# Side-chain recognition between a minibinder and an ArsR family regulator

The target is an ArsR family transcriptional regulator from a Bacteroidota bacterium, and the binder is an 89-residue miniprotein.

Target sequence: MNTHTSIPKVQIAMEKCGYQSLHLMDDPDKLKRVARLMKTVGHPSRILIIDLLLEQDRLPVKDIYEAVDISQSSASQHLKALEDVGILISEREGKHICYMIQNNQVRNLLGCVTACTDC

Starting design: SNKALDIAYQKTKDFIEKKGIKLSDQQIENIAFFGLLVMYAVAEDEKGKEVTEEEMEKEFEDEEFQERFGMLVNLLIRIMQKNGLIKKQ

The starting design engages the target mainly through its second and fourth helices. On helix 2, Phe33, Phe34 and Leu37 cover a largely nonpolar surface that includes target Ala13, Met38 and Val113, while Glu44 and Asp45 pair with target Lys9 and Lys39. Helix 4 runs from target Gly42 past Ile47 to Leu110.

All structures and binding changes described here are computational predictions, not experimental observations. Each mutant is made from, and compared with, the best design so far, called the baseline. Replacements always refer to the binder.

## 1. Asn74Ile

Asn74, on helix 4, only grazes target Asp51. The binder with Asn74Ile is predicted to be a far weaker hit than the baseline. It cannot be placed on the target with confidence, and the slight original contact does little to explain so large a loss.

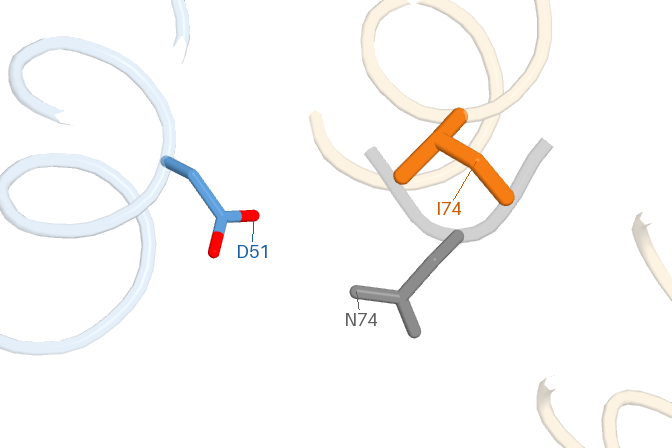
Asn74Ile beside target Asp51, with the old side chain gray, the new one orange and target residues blue. In every panel, a dashed line is a polar contact in that particular model; the text follows the consensus of the predictions, so the two can differ.

## 2. Leu72Asn

Leu72, also on helix 4, rests against target Ile47. With Leu72Asn, predicted binding deteriorates sharply, and no reliable binding mode emerges. An amide is probably a poor neighbor for isoleucine, which offers no side-chain hydrogen bonds to replace those with water.

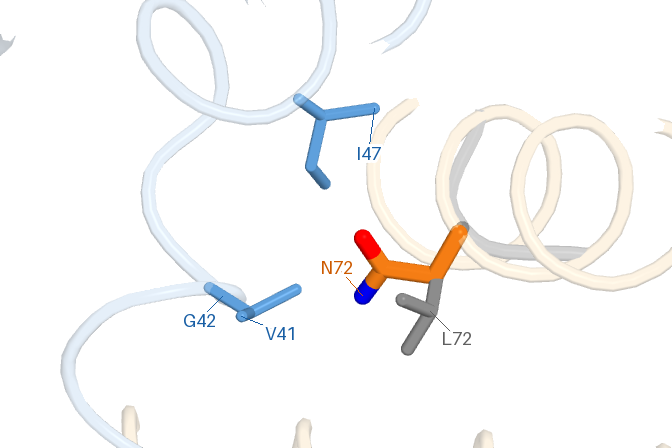
Leu72Asn laid onto the earlier pose, with target Val41, Gly42 and Ile47.

## 3. Leu37Asp

Leu37, on helix 2, lies among target Val10, Ala13 and Met38. As a variant of the baseline, Leu37Asp is expected to be a much weaker binder. Its placement is uncertain, but the likely cost is that of burying a carboxylate among nonpolar groups.

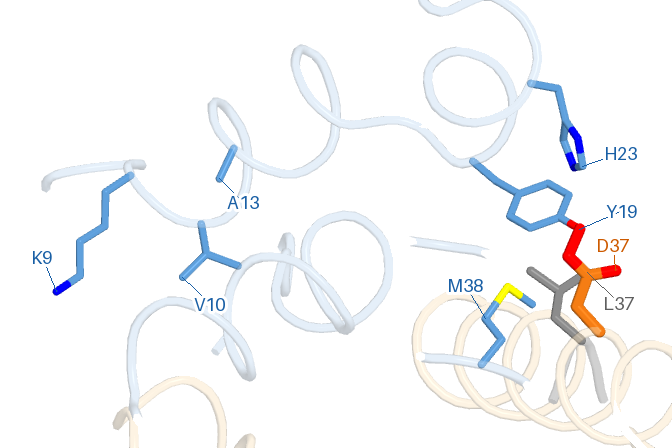
Leu37Asp near target Val10, Ala13 and Met38.

## 4. Phe33Glu

Phe33, on helix 2, contacts target Ala13, Met14, Cys17 and Tyr19. The Phe33Glu mutant is a comparable hit in the prediction and is not adopted. Glu33 gives up the ring's contacts but forms a salt bridge with target Lys16, while binder Leu37 gains contact with target Lys9. These gains may offset the lost packing.

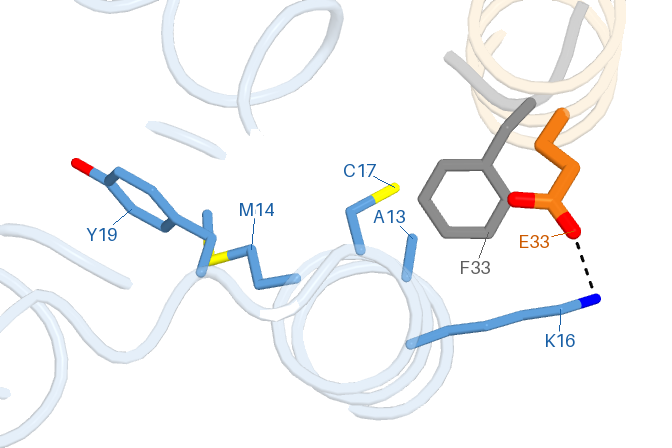
Phe33Glu with target Ala13, Met14, Lys16, Cys17 and Tyr19.

## 5. Ala41Val

Ala41, on helix 2, scarcely reaches target Ser6, Met38 and Lys39. With Ala41Val, computed binding improves, and this mutant becomes the baseline. Valine sits firmly against Met38 and Lys39. Its extra methyl groups probably fill space that alanine leaves open, and lysine's hydrocarbon stem can serve as a packing surface.

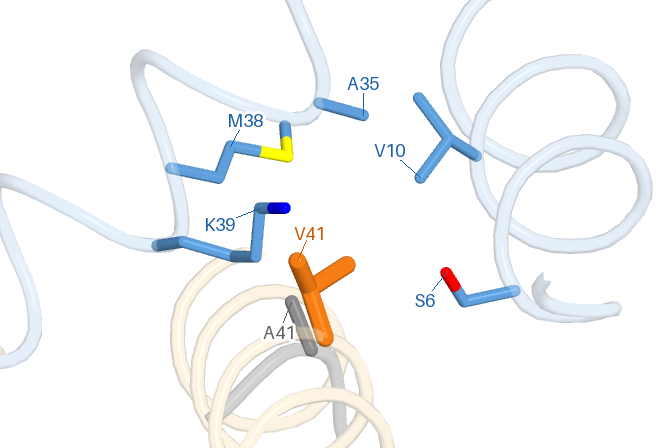
Ala41Val near target Ser6, Met38 and Lys39.

## 6. Val38Thr

Binder Val38, on helix 2, leans on target Met38. Val38Thr is predicted to bind about as well as the baseline and is not retained. Threonine keeps the contact, and binder Arg78 gains packing against target Glu55. Since threonine has nearly the shape of valine, fit may matter more here than polarity.

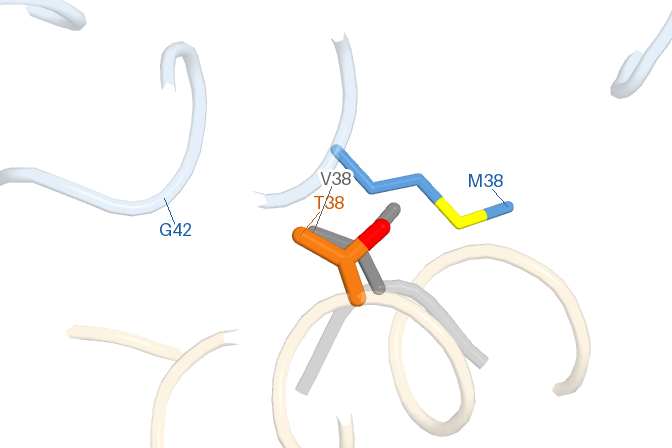
Val38Thr beside target Met38 and Gly42.

## 7. Lys87Pro

Lys87 lies in the terminal loop and has no lasting contact with the target. The binder with Lys87Pro is a weaker predicted hit. Proline makes no steady contact either, and binder Tyr40 actually gains one with target Lys9, so the contacts leave the decline unexplained.

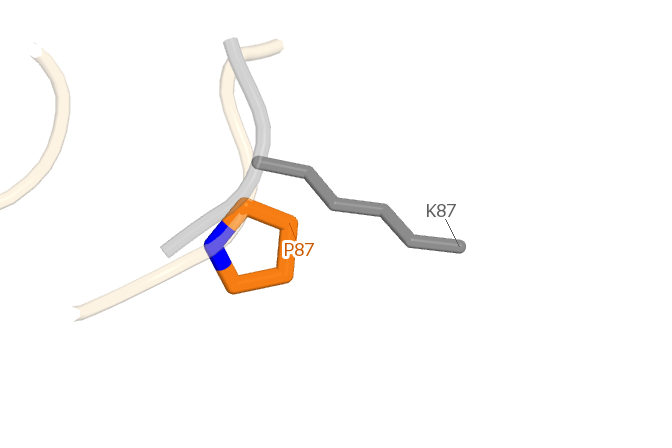
Lys87Pro, with no target residue close enough to be drawn.

## 8. Leu37Glu

In the current baseline, Leu37 touches target Lys9, Ala13 and Met38. With Leu37Glu, modelled binding falls steeply, and the complex has no dependable arrangement. Glutamate is longer than aspartate but carries the same charge, which again appears ill suited to this mostly nonpolar site.

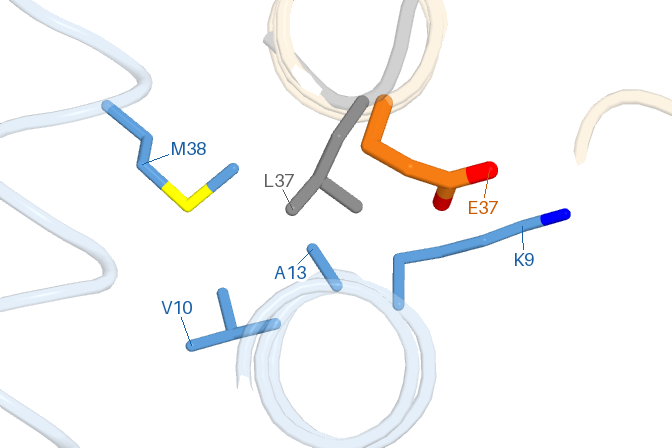
Leu37Glu among target Lys9, Val10, Ala13 and Met38.

## 9. Leu75Lys + Ile79Glu

On helix 4, Leu75 meets target Ile47, Ile50 and Asp51, and Ile79 meets target Leu54, Val106 and Leu110. The double mutant is expected to be a far weaker binder, and its position is unresolved. Charging this hydrophobic face is the probable cause, although the effects of the replacements cannot be separated.

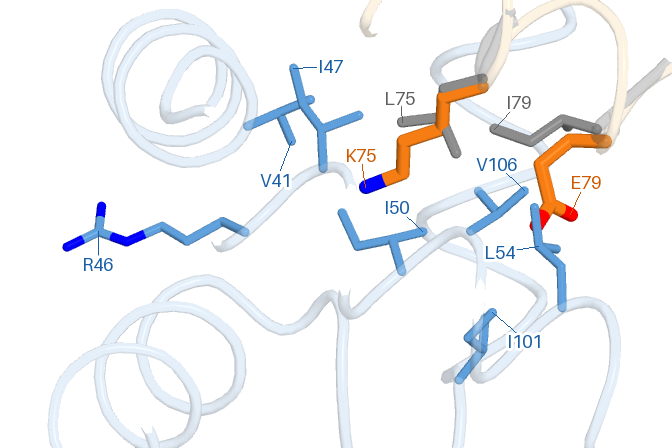
Leu75Lys + Ile79Glu laid onto the earlier pose, near target Ile47, Ile50, Leu54 and Val106.

## 10. Glu50Asp + Arg68His

Glu50, in a loop, touches target Thr5. Arg68, on helix 4, hydrogen-bonds to the backbone of target Gly42 and lies against Pro44. The binder with both replacements is a stronger predicted hit and becomes the baseline.

Asp50 hydrogen-bonds to target His4, His68 preserves both of arginine's interactions, and binder Tyr40 gains contact with target Lys9. The new loop bond may help, as may a less flexible side chain at position 68, but neither replacement can be credited alone.

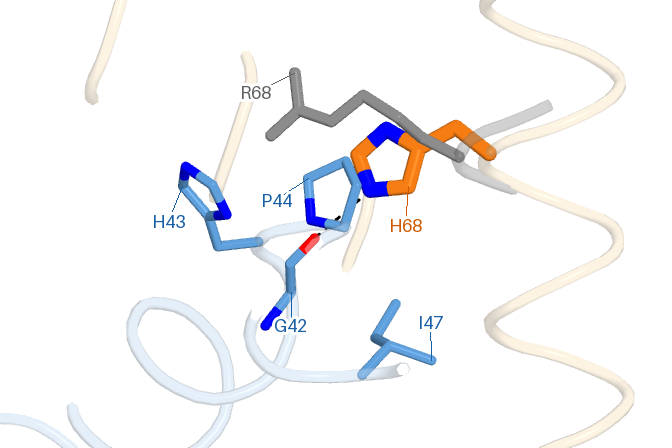
Arg68His beside target Gly42, His43, Pro44 and Ile47.

## 11. His68Val + Asn83Thr

His68 bonds to target Gly42 and touches Pro44, while Asn83, late in helix 4, contacts target Leu110. With His68Val + Asn83Thr, predicted binding deteriorates greatly. The Pro44 and Leu110 contacts survive, but valine cannot make the hydrogen bond, and binder Glu44 loses its packing against target Lys9. The missing bond is a plausible cause, though Thr83 may contribute.

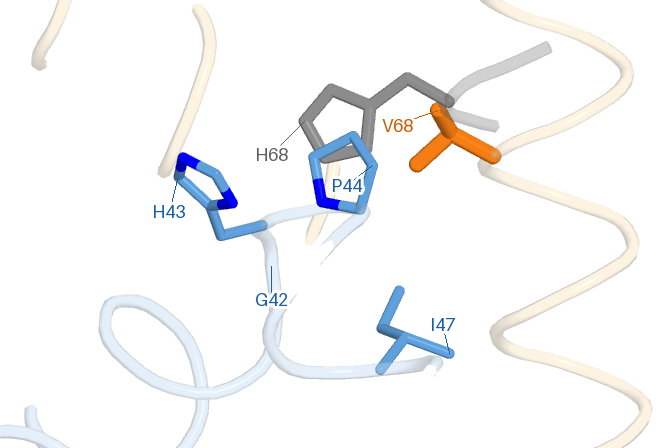
His68Val beside target Gly42, His43, Pro44 and Ile47.

## 12. Lys49Tyr + Leu75Tyr

Loop residue Lys49 brushes target His4, whereas Leu75 sits against target Ile47, Ile50 and Asp51. This variant is computed to be a much weaker binder than the baseline, with no trustworthy placement. A tyrosine ring may crowd the space that leucine fits, but a role for Tyr49 cannot be excluded.

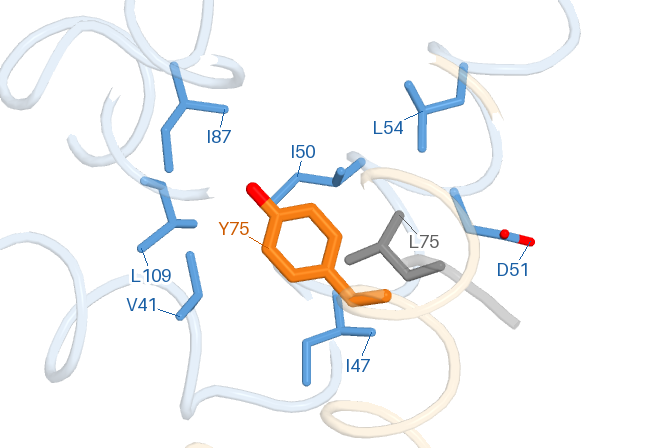
Leu75Tyr near target Ile47, Ile50, Asp51 and Leu54.

## 13. Glu29Lys

Glu29, on helix 2, makes no persistent contact with the target. The binder with Glu29Lys is predicted to be a far weaker hit. Lysine reaches target Tyr19, a gain that does not account for the result. The charge reversal might disturb electrostatics within the binder or across the interface.

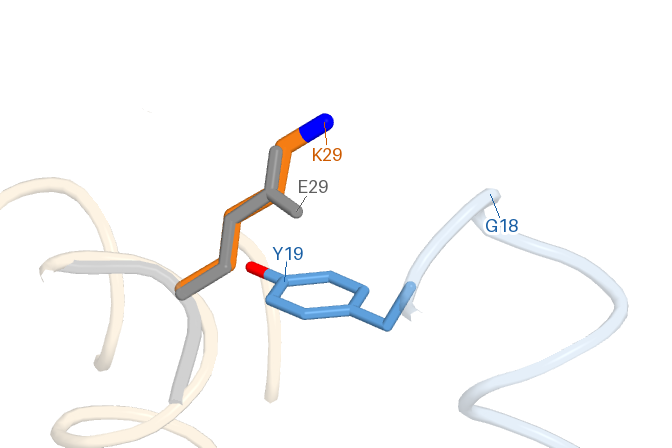
Glu29Lys near target Gly18 and Tyr19, with the old binder laid onto the new pose.

## 14. His68Asn

His68 contacts target Pro44 and the backbone of Gly42. With His68Asn alone, computed binding drops markedly. Asparagine retains the Pro44 contact but, like valine, lacks the bond to Gly42. Arginine and histidine both make it, suggesting that this position needs a donor with suitable reach and geometry.

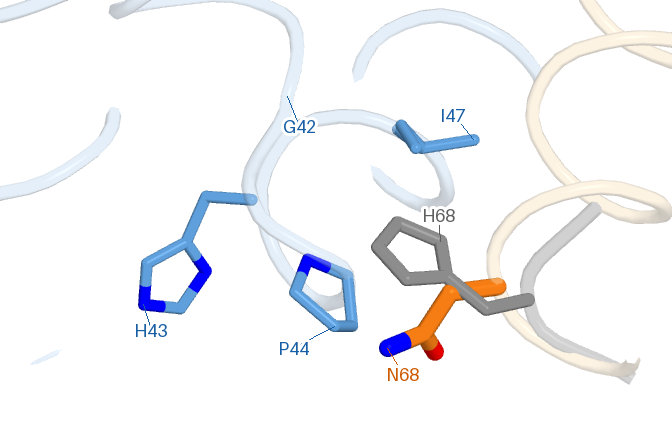
His68Asn beside target Gly42, His43, Pro44 and Ile47.

## 15. Leu37Glu + Lys49Thr

Leu37 nestles against target Ala13 and Met38, and Lys49 lightly touches target His4. The double mutant is expected to bind far more weakly than the baseline. Glu37 only skims Met38, and Thr49 has no stable partner. Binder Phe33 loses target Cys17, while binder Leu85 gains target Thr114. Glu37 is probably sufficient to explain the decline, given its earlier effect alone.

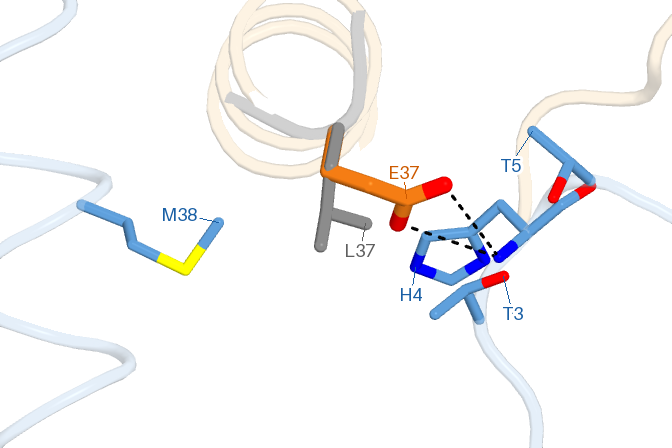
Leu37Glu with target Thr3, His4, Thr5 and Met38, the old binder laid onto the new pose.

## 16. Phe34Met + Asp50Arg

Phe34, on helix 2, contacts target Met38, Cys112 and Val113, and Asp50 hydrogen-bonds to target His4. The binder with this pair is a much weaker predicted hit. Met34 keeps the ring's partners and adds target Leu109, but Arg50 loses the hydrogen bond and merely grazes target Lys9. Binder Val41 also loses target Met38. Removing the rigid ring or placing like charges together could each be responsible.

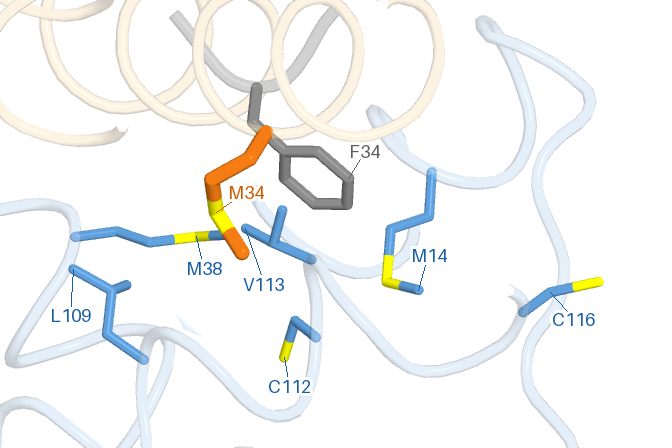
Phe34Met among target Met38, Leu109, Cys112 and Val113.

## 17. Asn30Gln

Asn30, on helix 2, touches target Cys116. With Asn30Gln, predicted binding improves, and the mutant becomes the baseline. Glutamine lies against target Val113 and Thr114 and hydrogen-bonds to the backbone of Thr114 and Cys116. Binder Phe33 also gains contact with target Tyr19. The extra methylene probably brings the amide within reach of backbone groups exposed where the target helix ends.

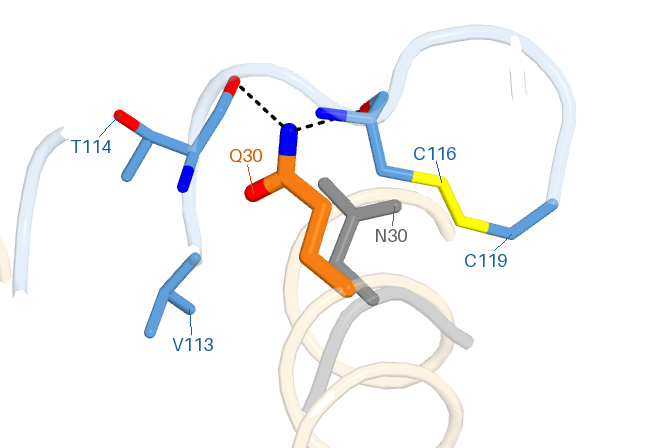
Asn30Gln with target Val113, Thr114, Cys116 and Cys119.

## 18. Asn83Glu

Asn83 rests on target Leu110. As a variant of the baseline, Asn83Glu is modelled as a far weaker binder. Glutamate keeps that contact and forms a salt bridge with target Arg107. However, binder Gln30 and Asp45 lose their hydrogen bonds to target Cys116 and Asn2, respectively, and binder Arg78 loses packing against target Glu55. The new ion pair may come at the expense of the wider fit.

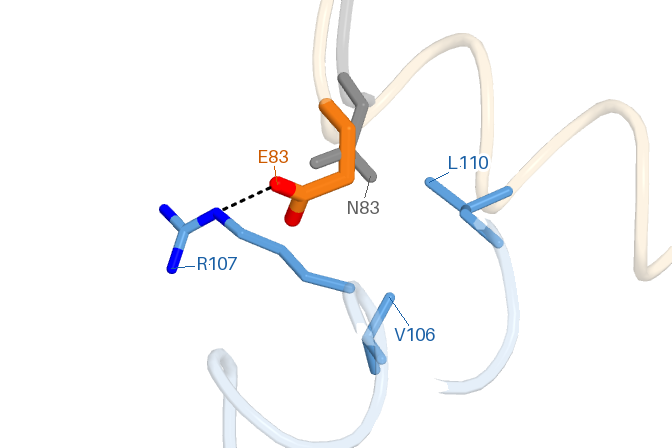
Asn83Glu near target Val106, Arg107 and Leu110.

## 19. Phe33Met

Phe33 now contacts target Ala13, Cys17, Tyr19, Cys116 and Cys119. The binder with Phe33Met is a weaker predicted hit. Methionine retains only Tyr19. Elsewhere, binder Gln30 loses its bond to target Cys116, Val41 its contact with target Ser6, and Glu44 its salt bridge with target Lys9. Methionine apparently gives up the ring's coverage without the compensating salt bridge that glutamate found on an earlier baseline.

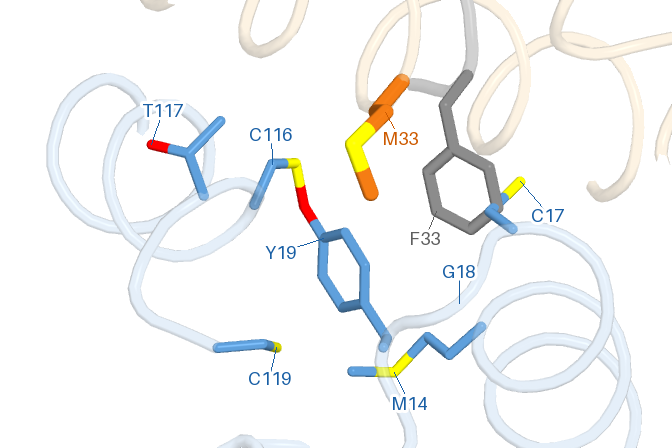
Phe33Met near target Cys17, Tyr19, Cys116 and Cys119.

## What the predictions favor

The best design is the baseline from mutant 17, carrying Asn30Gln + Ala41Val + Glu50Asp + Arg68His. It is predicted to bind far better than the starting design, and its interface is modelled with confidence.

Final design: SNKALDIAYQKTKDFIEKKGIKLSDQQIEQIAFFGLLVMYVVAEDEKGKDVTEEEMEKEFEDEEFQEHFGMLVNLLIRIMQKNGLIKKQ

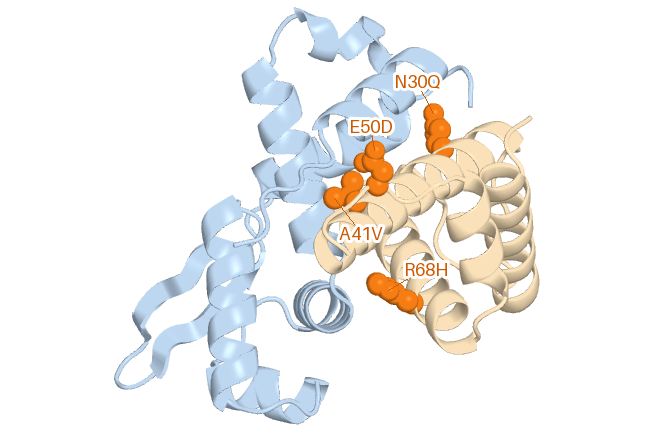
The final complex, with the target pale blue, the binder pale orange and the side chains that differ from the start as orange spheres.

The predictions favor a closely fitted nonpolar core. On helix 2, this means leucine at 37 and valine at 41 around target Met38, with Phe34 retained alongside. Position 38 accepts valine or threonine. Phenylalanine is preferred to methionine at 33, although glutamate was tolerated there earlier. On helix 4, Leu72, Leu75 and Ile79 supply aliphatic partners for target Ile47, Ile50 and Leu110.

Around this core, the favored polar groups are those that reach specific partners: Gln30 to the target backbone at Thr114 and Cys116, His68 to the backbone of target Gly42, and Asp50 to target His4. Binder Glu44, Asp45 and Arg78 maintain salt bridges with target Lys9, Lys39 and Asp51/Glu55, respectively, though none was itself varied.

The predictions disfavor acids at 37, asparagine at 68 or 72, glutamate at 83 and, from combined replacements only, charge or extra bulk on the face formed by 75 and 79. A new contact does not ensure a predicted gain, and residues with little or no contact are not automatically free to change, as Glu29, Asn74 and Lys87 illustrate.